# Mutations in an antibody Fv directed at ribosomal protein bS18

The target is the bacterial small ribosomal subunit protein bS18.

Target sequence: MNPRDRRKFKPCSFCADKIDDLDYKDTIRLKRYLTERGKIIPRRITGNCSFHQRILAQAVKKARENALISYIFEG

Starting Fv, with VH and VL each numbered sequentially: VH: QVQLQESGPGLVKPSQTLSLTCSFSGFSLSDPGMDVGWIRQPSGKGLEWLAHILGLGYKDYNPSLKSRLTISKDTSKNQVSLKITSVTAADTAVYFCARSDLGRRGKLDWGQGTLVTVSS VL: DIQMTQSTSSLSASVGDRVTITCRASQDVRNRVSWYQQKPGKAVKLLIYYASNLQSGVPSRFSGSGSGTDYTLTISSLQQEDFATYFCLQYYSWPLTFGQGTKLEIK

Here is the predicted structure of the unmutated complex.
Amino acid sequence: MNPRDRRKFKPCSFCADKIDDLDYKDTIRLKRYLTERGKIIPRRITGNCSFHQRILAQAVKKARENALISYIFEG
Amino acid sequence: QVQLQESGPGLVKPSQTLSLTCSFSGFSLSDPGMDVGWIRQPSGKGLEWLAHILGLGYKDYNPSLKSRLTISKDTSKNQVSLKITSVTAADTAVYFCARSDLGRRGKLDWGQGTLVTVSS
Amino acid sequence: DIQMTQSTSSLSASVGDRVTITCRASQDVRNRVSWYQQKPGKAVKLLIYYASNLQSGVPSRFSGSGSGTDYTLTISSLQQEDFATYFCLQYYSWPLTFGQGTKLEIK
Repeated sequence: MNPRDRRKFKPCSFCADKIDDLDYKDTIRLKRYLTERGKIIPRRITGNCSFHQRILAQAVKKARENALISYIFEG
Repeated sequence: QVQLQESGPGLVKPSQTLSLTCSFSGFSLSDPGMDVGWIRQPSGKGLEWLAHILGLGYKDYNPSLKSRLTISKDTSKNQVSLKITSVTAADTAVYFCARSDLGRRGKLDWGQGTLVTVSS
Repeated sequence: DIQMTQSTSSLSASVGDRVTITCRASQDVRNRVSWYQQKPGKAVKLLIYYASNLQSGVPSRFSGSGSGTDYTLTISSLQQEDFATYFCLQYYSWPLTFGQGTKLEIK
């Protein structure tokens, strides 16, 4: 398995879709990037660039604060 | 071509659990970009969204039905399932599964639908 | 929850007519609206996504427009095969919600 090939062929989906900002109310888009337990999926799996991953994290935090996304803990 | 086929019991008695299965060909449920949902339509009425399971595992449910719904996927069988507990006559409908790309292009690809009747 | 309203439940028209069906959202949905055609015995067919984008393989007589809370599906010159029920869907936030449907009938 070649990690370089995986990264080379997995562009940031926000860049590919030409997303300029990320609306915290757009829960259809935000929830795609959450695990079953509601945690944000790591960059290695999403393939997002560092800029868009930060924007995603900010939007998800704001969505949680406004009760648009629930958060389930194990344990 | 993506193909979706709903499978269900046809007839269910009140208070029982309704179980539905959606089988897929032309794509894999192990693909993290593949979201699947369930929508129903009672006879002569509008469409009602029930639940979605997103490609990386997030589940969401219609809030009015949430306590009665369970969605799950089995990637080895390439199937998505929906269970509805404690059914009544109000649950009689045509049930559709749909593969979706809502977070990107806003598209649903619908199955043909399967009729479920709740009757004594 | 965002409610989608199609105030017209049925509409009579003749072949060749221009037909407009309107869908109103209870709040701004940022163009996350799609339109579907439903005929008895046929699979539900996507027509328009992201308010105005025509789906591949859909005839150009179909168009979508609108923004904010008000969205419109237009059929510029109605054909025999266009008699069906038409639904809007908002996909801005969960839960997904549909308009009630507009049945387009032969006059």

All structures and binding outcomes described here are computed predictions, and none has been measured.

## Isoleucine in place of VL Leu96

VL Leu96, in CDR-L3, only grazes target Ile28. Isoleucine here is predicted to be advantageous, and the variant becomes the incumbent, the best design so far. Ile96 packs against target Ile28, probably because branching nearer the backbone brings its hydrophobic bulk within reach. Elsewhere, VH Asp60 gains packing against target Lys31 while VL Trp94 loses it.

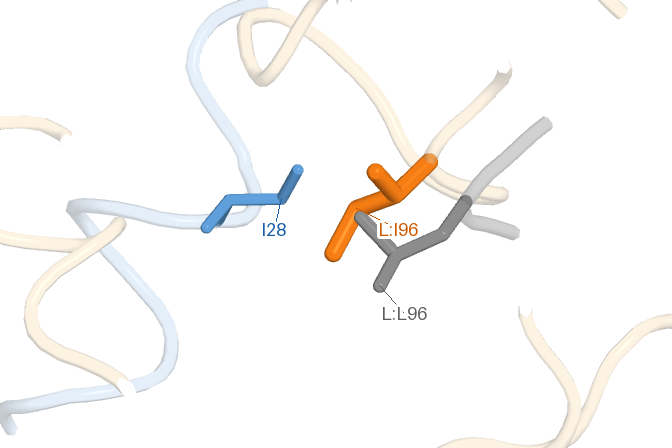
Isoleucine (orange) in place of VL Leu96 (gray), beside target Ile28 (blue). Throughout, dashed lines are the polar contacts of just the one model drawn; a bond that most other predictions lack is treated as absent in the text.

## Histidine in place of VH Arg104

In CDR-H3, VH Arg104 lies against target Asp17 and forms a salt bridge with it. The mutation is predicted to be tolerated, with no clear gain, so the incumbent stays. His104 hydrogen-bonds to target Asp17, has a backbone hydrogen bond to target Arg29 and rests on target Arg32. These contacts may compensate for the lost ion pair.

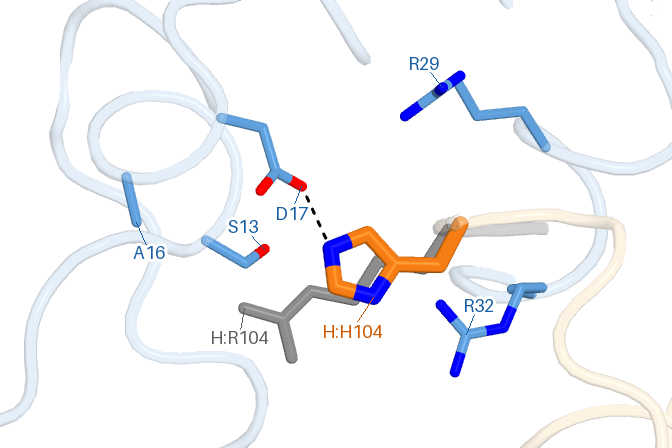
Histidine in place of VH Arg104, with target Asp17, Arg29 and Arg32.

## Tyrosine in place of VH Leu56 and threonine in place of VH Lys59

Both positions lie in CDR-H2, where Leu56 touches target Ile41 and Lys59 forms a salt bridge with target Glu36. Together the mutations are predicted to be strongly advantageous, and both are carried forward. Tyr56 spans target Ile41, Ile45 and Thr46, Thr59 makes no lasting contact, and VH Leu54 gains packing against target Arg32. Wider coverage of a largely nonpolar patch plausibly outweighs the lost salt bridge, although neither mutation is tested alone.

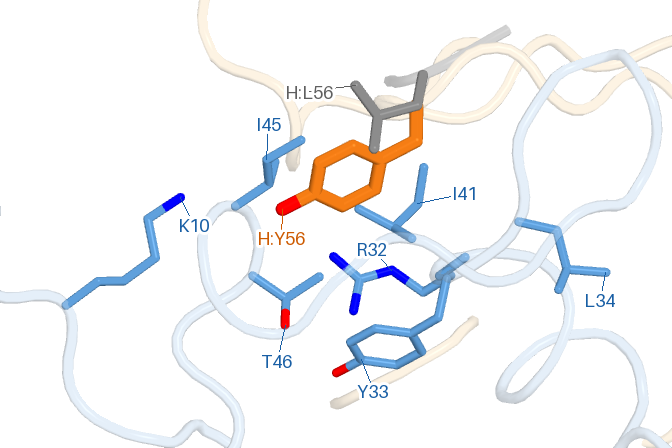
Tyrosine in place of VH Leu56, with target residues including Ile41, Ile45 and Thr46.

## Leucine in place of both VL Trp94 and VL Ile96

These two CDR-L3 residues each pack against target Ile28. The double mutation is predicted to be severely damaging. Leu94 still meets target Ile28, but Leu96 scarcely reaches it, and VH Tyr56 and Tyr58 lose target Thr46 and Gly38, respectively. Undoing the earlier gain at position 96 probably explains part of the cost, and the smaller side chain at 94 may add to it.

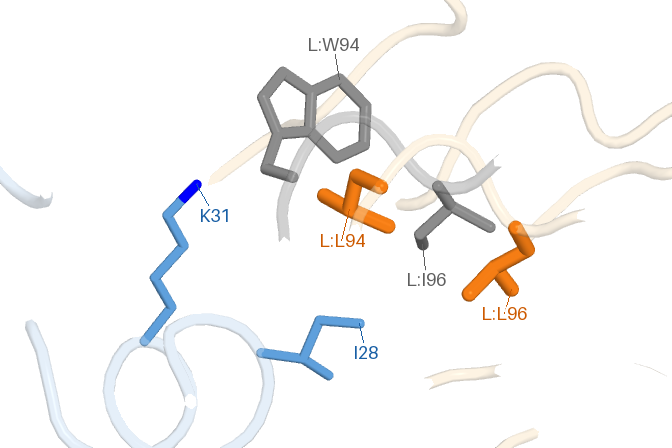
Leucine in place of both VL Trp94 and VL Ile96, near target Ile28 and Lys31.

## Glutamine in place of VL Arg32

VL Arg32, in CDR-L1, forms a salt bridge with target Asp26 while lying near the like charge of target Arg29. Glutamine is predicted to be highly damaging. The variant cannot be placed reliably on the target, so its contacts are unknown. The attraction to the aspartate may be worth more than relief from the nearby repulsion.

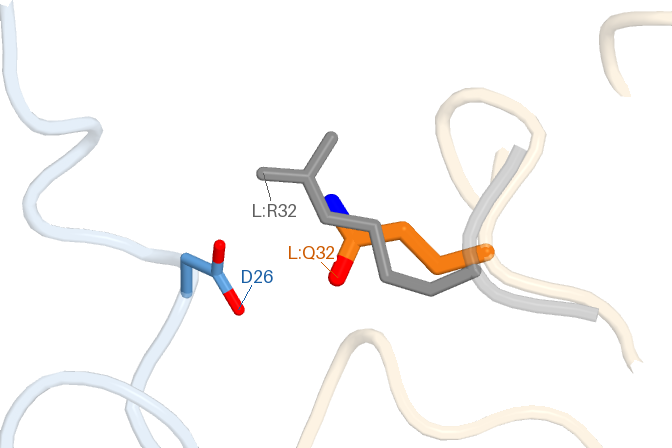
Glutamine in place of VL Arg32, near target Asp26, with the variant superimposed on the earlier design's pose.

## Tyrosine in place of VH Asp60

VH Asp60, in CDR-H2, engages target Lys31 through both packing and a salt bridge. Exchanging it for tyrosine is predicted to be strongly damaging. The ring still lies against the lysine but offers no opposite charge, which is the likely reason. Among other rearrangements, VH Arg105 gains a salt bridge with target Asp17, apparently without making up the loss.

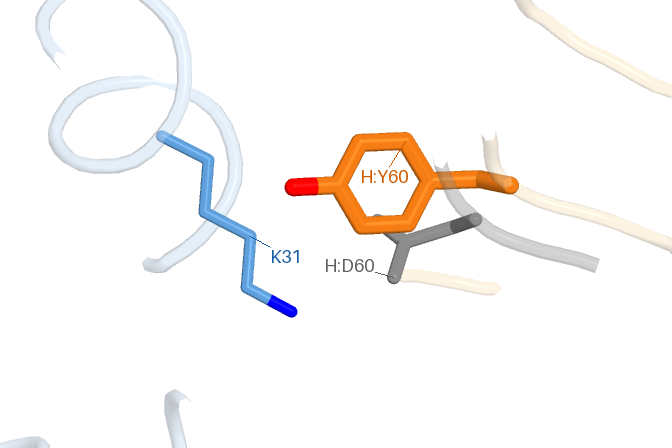
Tyrosine in place of VH Asp60, beside target Lys31.

## Isoleucine in place of VH Tyr58

VH Tyr58, also in CDR-H2, rests on target Lys31, Leu34 and Gly38. Relative to the incumbent, isoleucine is predicted to be damaging. It keeps the first two contacts but trades target Gly38 for Thr35 and Glu36, while VH Leu54 and Tyr56 lose some packing. A flat ring may fit against the glycine backbone better than a branched side chain does.

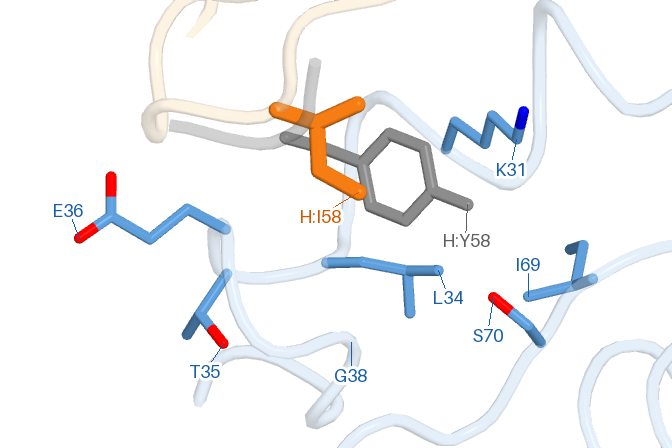
Isoleucine in place of VH Tyr58, with target Lys31, Leu34, Thr35, Glu36 and Gly38.

## Phenylalanine in place of VL Trp94

In the incumbent, VL Trp94 leans on target Ile28. Phenylalanine is predicted to be tolerated, leaving binding about the same, and tryptophan is retained. Phe94 preserves the contact, which suggests that a single aromatic ring supplies enough surface here.

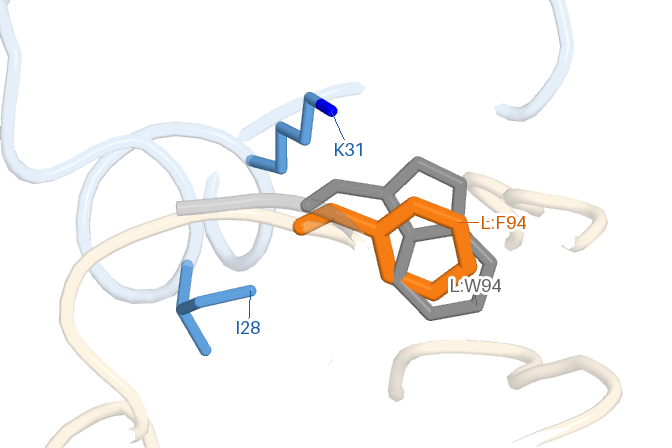
Phenylalanine in place of VL Trp94, near target Ile28 and Lys31.

## Valine in place of VH His52

VH His52, in CDR-H2, makes glancing contact with target Ile28. This mutation is predicted to be severely damaging. Val52 has no persistent contact with the target, and VL Trp94 comes away from target Ile28. Such small changes hardly explain so large an effect, though the histidine may help to organize the neighboring loops.

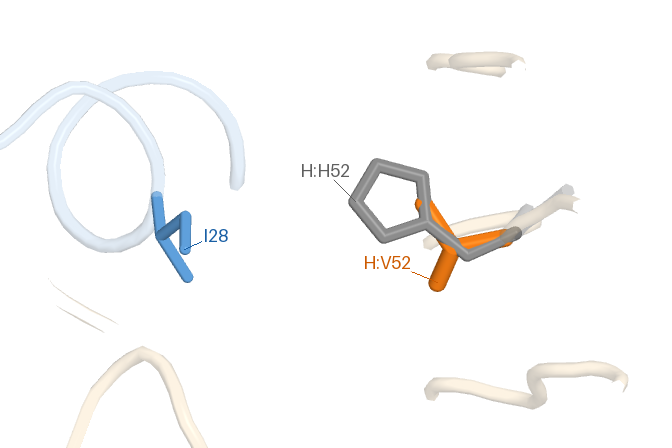
Valine in place of VH His52, shown with target Ile28.

## Phenylalanine in place of VH Tyr56 and arginine in place of VH Tyr58

VH Tyr56 covers target Ile41, Ile45 and Thr46, and VH Tyr58 covers target Lys31, Leu34 and Gly38. The combination is predicted to be damaging. Phe56 keeps the tyrosine's contacts and adds target Arg32 and Tyr33. Arg58 hydrogen-bonds to the backbone of target Thr35, but gives up target Leu34 and Gly38 and brings a positive charge near target Lys31. Position 58 looks the likelier cause, although this variant cannot separate the two.

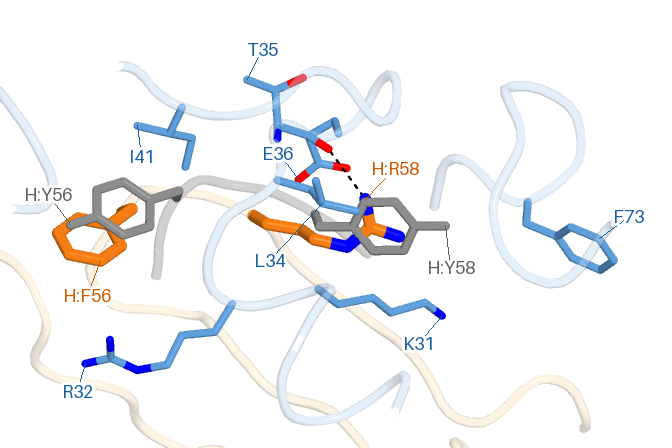
Phenylalanine in place of VH Tyr56 and arginine in place of VH Tyr58, with target Lys31, Arg32, Thr35 and Ile41.

## Arginine in place of VH Tyr58

Here only VH Tyr58 changes, removing the ring that lies on target Lys31, Leu34 and Gly38. Arginine alone is also predicted to be damaging, so it could account for the preceding result. It again bonds to the backbone of target Thr35, and VH Thr59 forms hydrogen bonds with target Glu36. These polar gains seem insufficient to repay the lost packing and the like charge beside target Lys31.

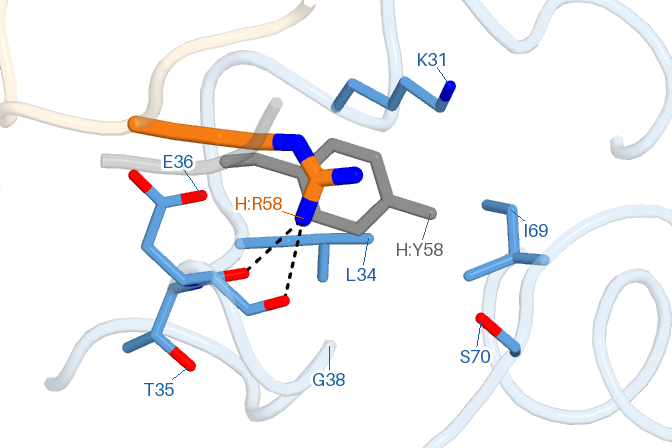
Arginine in place of VH Tyr58, with target Lys31, Leu34, Thr35, Glu36 and Gly38.

## Asparagine in place of VH Leu102

VH Leu102, in CDR-H3, just brushes target Ile28. Asparagine is predicted to be highly damaging. The Fv shifts on the target, with Asn102 meeting target Lys10 and making a backbone hydrogen bond to target Ser13. Other polar contacts appear, but VH Tyr56 loses target Ile45 and Thr46, and VH Tyr58 loses target Gly38. The leucine may help maintain the orientation that seats both rings.

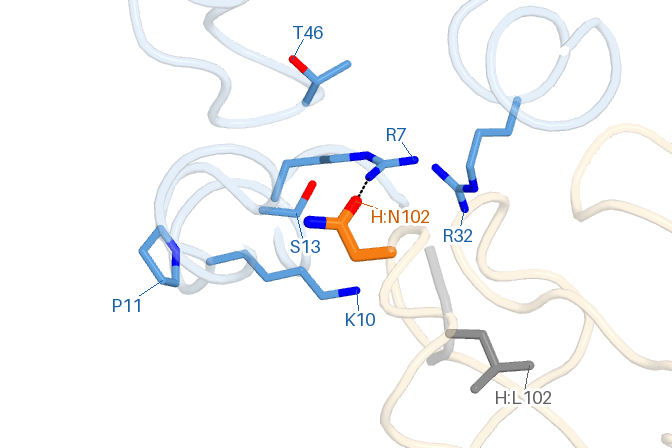
Asparagine in place of VH Leu102, with target Lys10, Ser13 and Arg32 and the old binder superimposed on the new pose.

## Tryptophan in place of VH Tyr56

VH Tyr56 occupies the patch formed by target Ile41, Ile45 and Thr46. Introducing tryptophan is predicted to be strongly damaging. No dependable binding arrangement emerges, so contacts offer no explanation. One possibility is that the fused rings are too bulky for a site that accommodates tyrosine or phenylalanine.

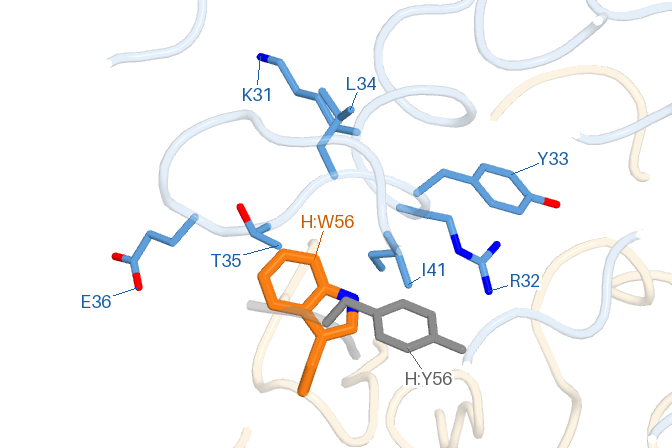
Tryptophan in place of VH Tyr56, with target residues including Arg32, Tyr33 and Ile41.

## Glycine in place of VH Asp60

This mutation removes the VH Asp60 side chain, which packs and pairs with target Lys31. It is predicted to be severely damaging. Gly60 makes no stable contact, VH Leu54 also leaves the lysine, and target Arg32 switches its salt bridge from VH Asp35 to VH Asp101. Since tyrosine and glycine both fare badly, the missing carboxylate is the most plausible common cause.

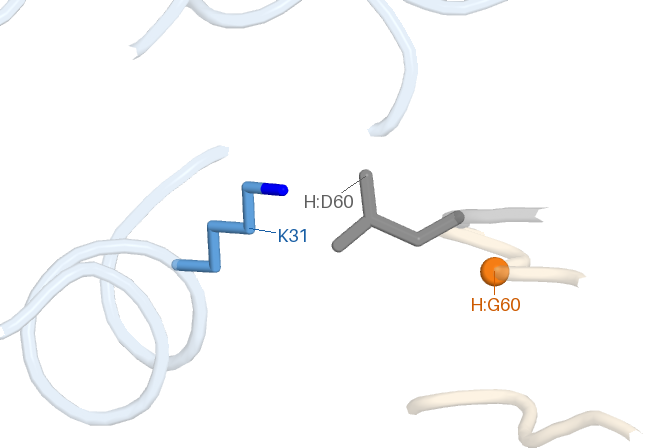
Glycine in place of VH Asp60, shown with target Lys31.

## Glutamate in place of VH Gly55

VH Gly55, in CDR-H2, has no consistent contact with the target. Glutamate is predicted to be advantageous, and this variant becomes the incumbent. Glu55 forms salt bridges with target Lys10 and Arg32, and VH Asp35 gains packing against that arginine. The benefit probably comes from reaching two basic residues without sacrificing existing contacts.

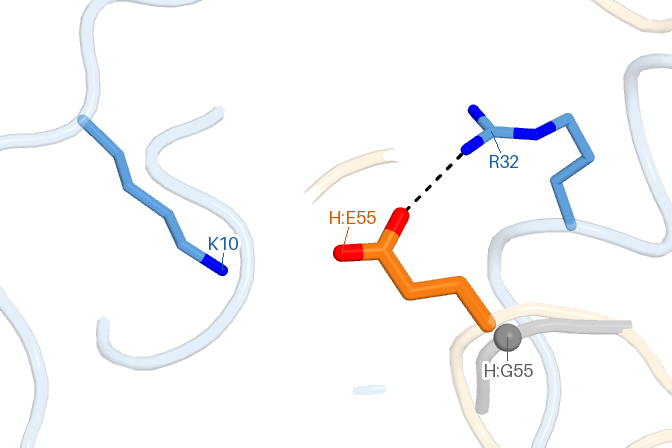
Glutamate in place of VH Gly55, with target Lys10 and Arg32.

## Tryptophan in place of VL Ser93

VL Ser93, in CDR-L3, lies at the fringe of target Lys25, Thr27 and Ile28. The mutation is predicted to be tolerated, without clear benefit, and is not kept. Trp93 only skims target Lys25. VL Tyr92 loses its backbone hydrogen bond with target Thr27 and VL Trp94 its packing against target Ile28, but VL Arg32 is no longer close to target Arg29. Reduced repulsion may balance the losses.

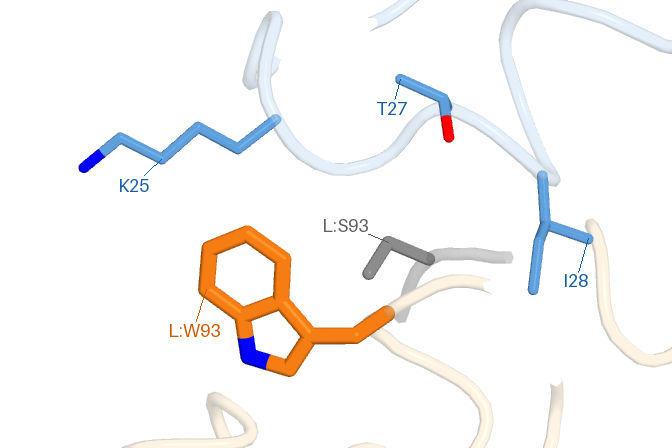
Tryptophan in place of VL Ser93, with target Lys25, Thr27 and Ile28.

## Proline in place of VH Tyr58

In the incumbent, VH Tyr58 still contacts target Lys31, Leu34 and Gly38. Proline is predicted to be highly damaging. It abandons those residues for target Thr35 and Glu36, and VH Leu54 separates from target Arg32. Besides removing the aromatic ring, proline restricts the backbone and lacks an amide hydrogen, which may explain the size of the penalty.

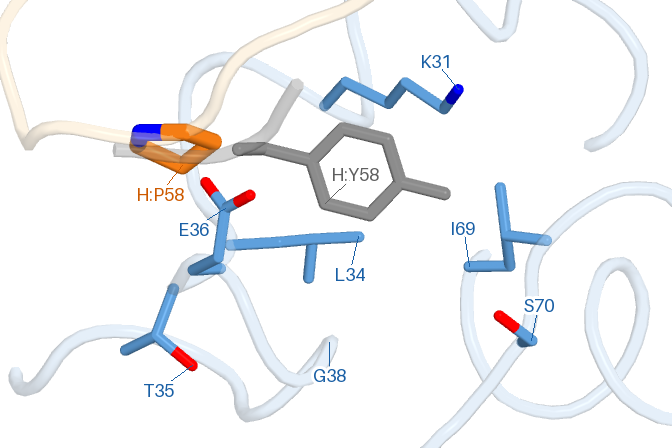
Proline in place of VH Tyr58, with target Lys31, Leu34, Thr35, Glu36 and Gly38.

## Glutamine in place of VH Tyr58 and phenylalanine in place of VL Tyr91

VH Tyr58 sits against target Lys31, Leu34 and Gly38, while VL Tyr91, in CDR-L3, lightly touches target Asp26 and Ile28. The pair is predicted to be damaging, and the incumbent stands. Gln58 hydrogen-bonds to the target backbone at Lys31, Arg32 and Leu34 and packs against target Thr35, whereas Phe91 remains peripheral. Lost aromatic packing at VH 58 would fit the other variants there, but a contribution from VL 91 cannot be excluded.

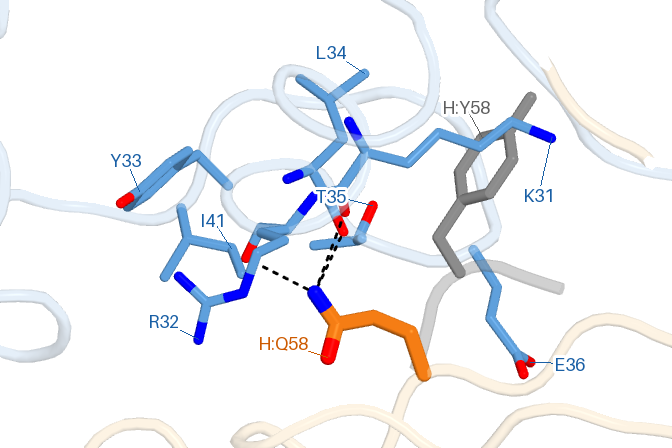
Glutamine in place of VH Tyr58, with target Lys31, Arg32, Leu34 and Thr35.

## The resulting design and what the predictions favor

The best design carries isoleucine in place of VL Leu96, glutamate in place of VH Gly55, tyrosine in place of VH Leu56 and threonine in place of VH Lys59. It is predicted to bind far better than the starting Fv, and its interface is modelled with confidence.

Final sequence: VH: QVQLQESGPGLVKPSQTLSLTCSFSGFSLSDPGMDVGWIRQPSGKGLEWLAHILEYGYTDYNPSLKSRLTISKDTSKNQVSLKITSVTAADTAVYFCARSDLGRRGKLDWGQGTLVTVSS VL: DIQMTQSTSSLSASVGDRVTITCRASQDVRNRVSWYQQKPGKAVKLLIYYASNLQSGVPSRFSGSGSGTDYTLTISSLQQEDFATYFCLQYYSWPITFGQGTKLEIK

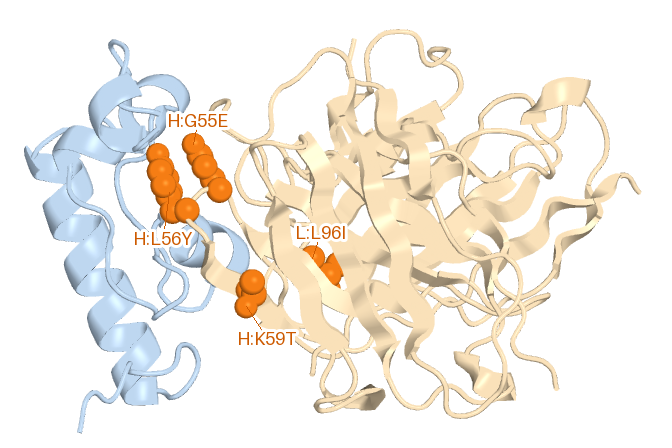
The whole final complex, with the target in pale blue, the binder in pale orange and side chains that differ from the start as orange spheres.

The predictions favor a CDR-H2 that combines acidic and aromatic side chains. VH Asp60 pairs with target Lys31, and VH Glu55 with target Lys10 and Arg32, the latter also held by VH Asp35 of CDR-H1. A single aromatic ring at VH 56 suits target Ile41, Ile45 and Thr46, and in the final design this tyrosine also hydrogen-bonds to target Lys10. At VH 58, tyrosine lying over target Lys31, Leu34 and Gly38 is preferred to every alternative tried.

In VL, the favored arrangement sets Arg30 and Arg32 against target Asp23 and Asp26, with VL Tyr92 packed alongside, although only Arg32 is tested among these. Target Ile28 is best met by isoleucine at VL 96 and an aromatic residue at VL 94. There is some latitude at VL 93 and VH 104.

The predictions disfavor neutralizing VH Asp60 or VL Arg32, enlarging VH 56 to tryptophan, and trading the packing of VH Tyr58 for hydrogen bonds. They also favor keeping VH His52 and Leu102, whose slight contact with the target understates their computed importance.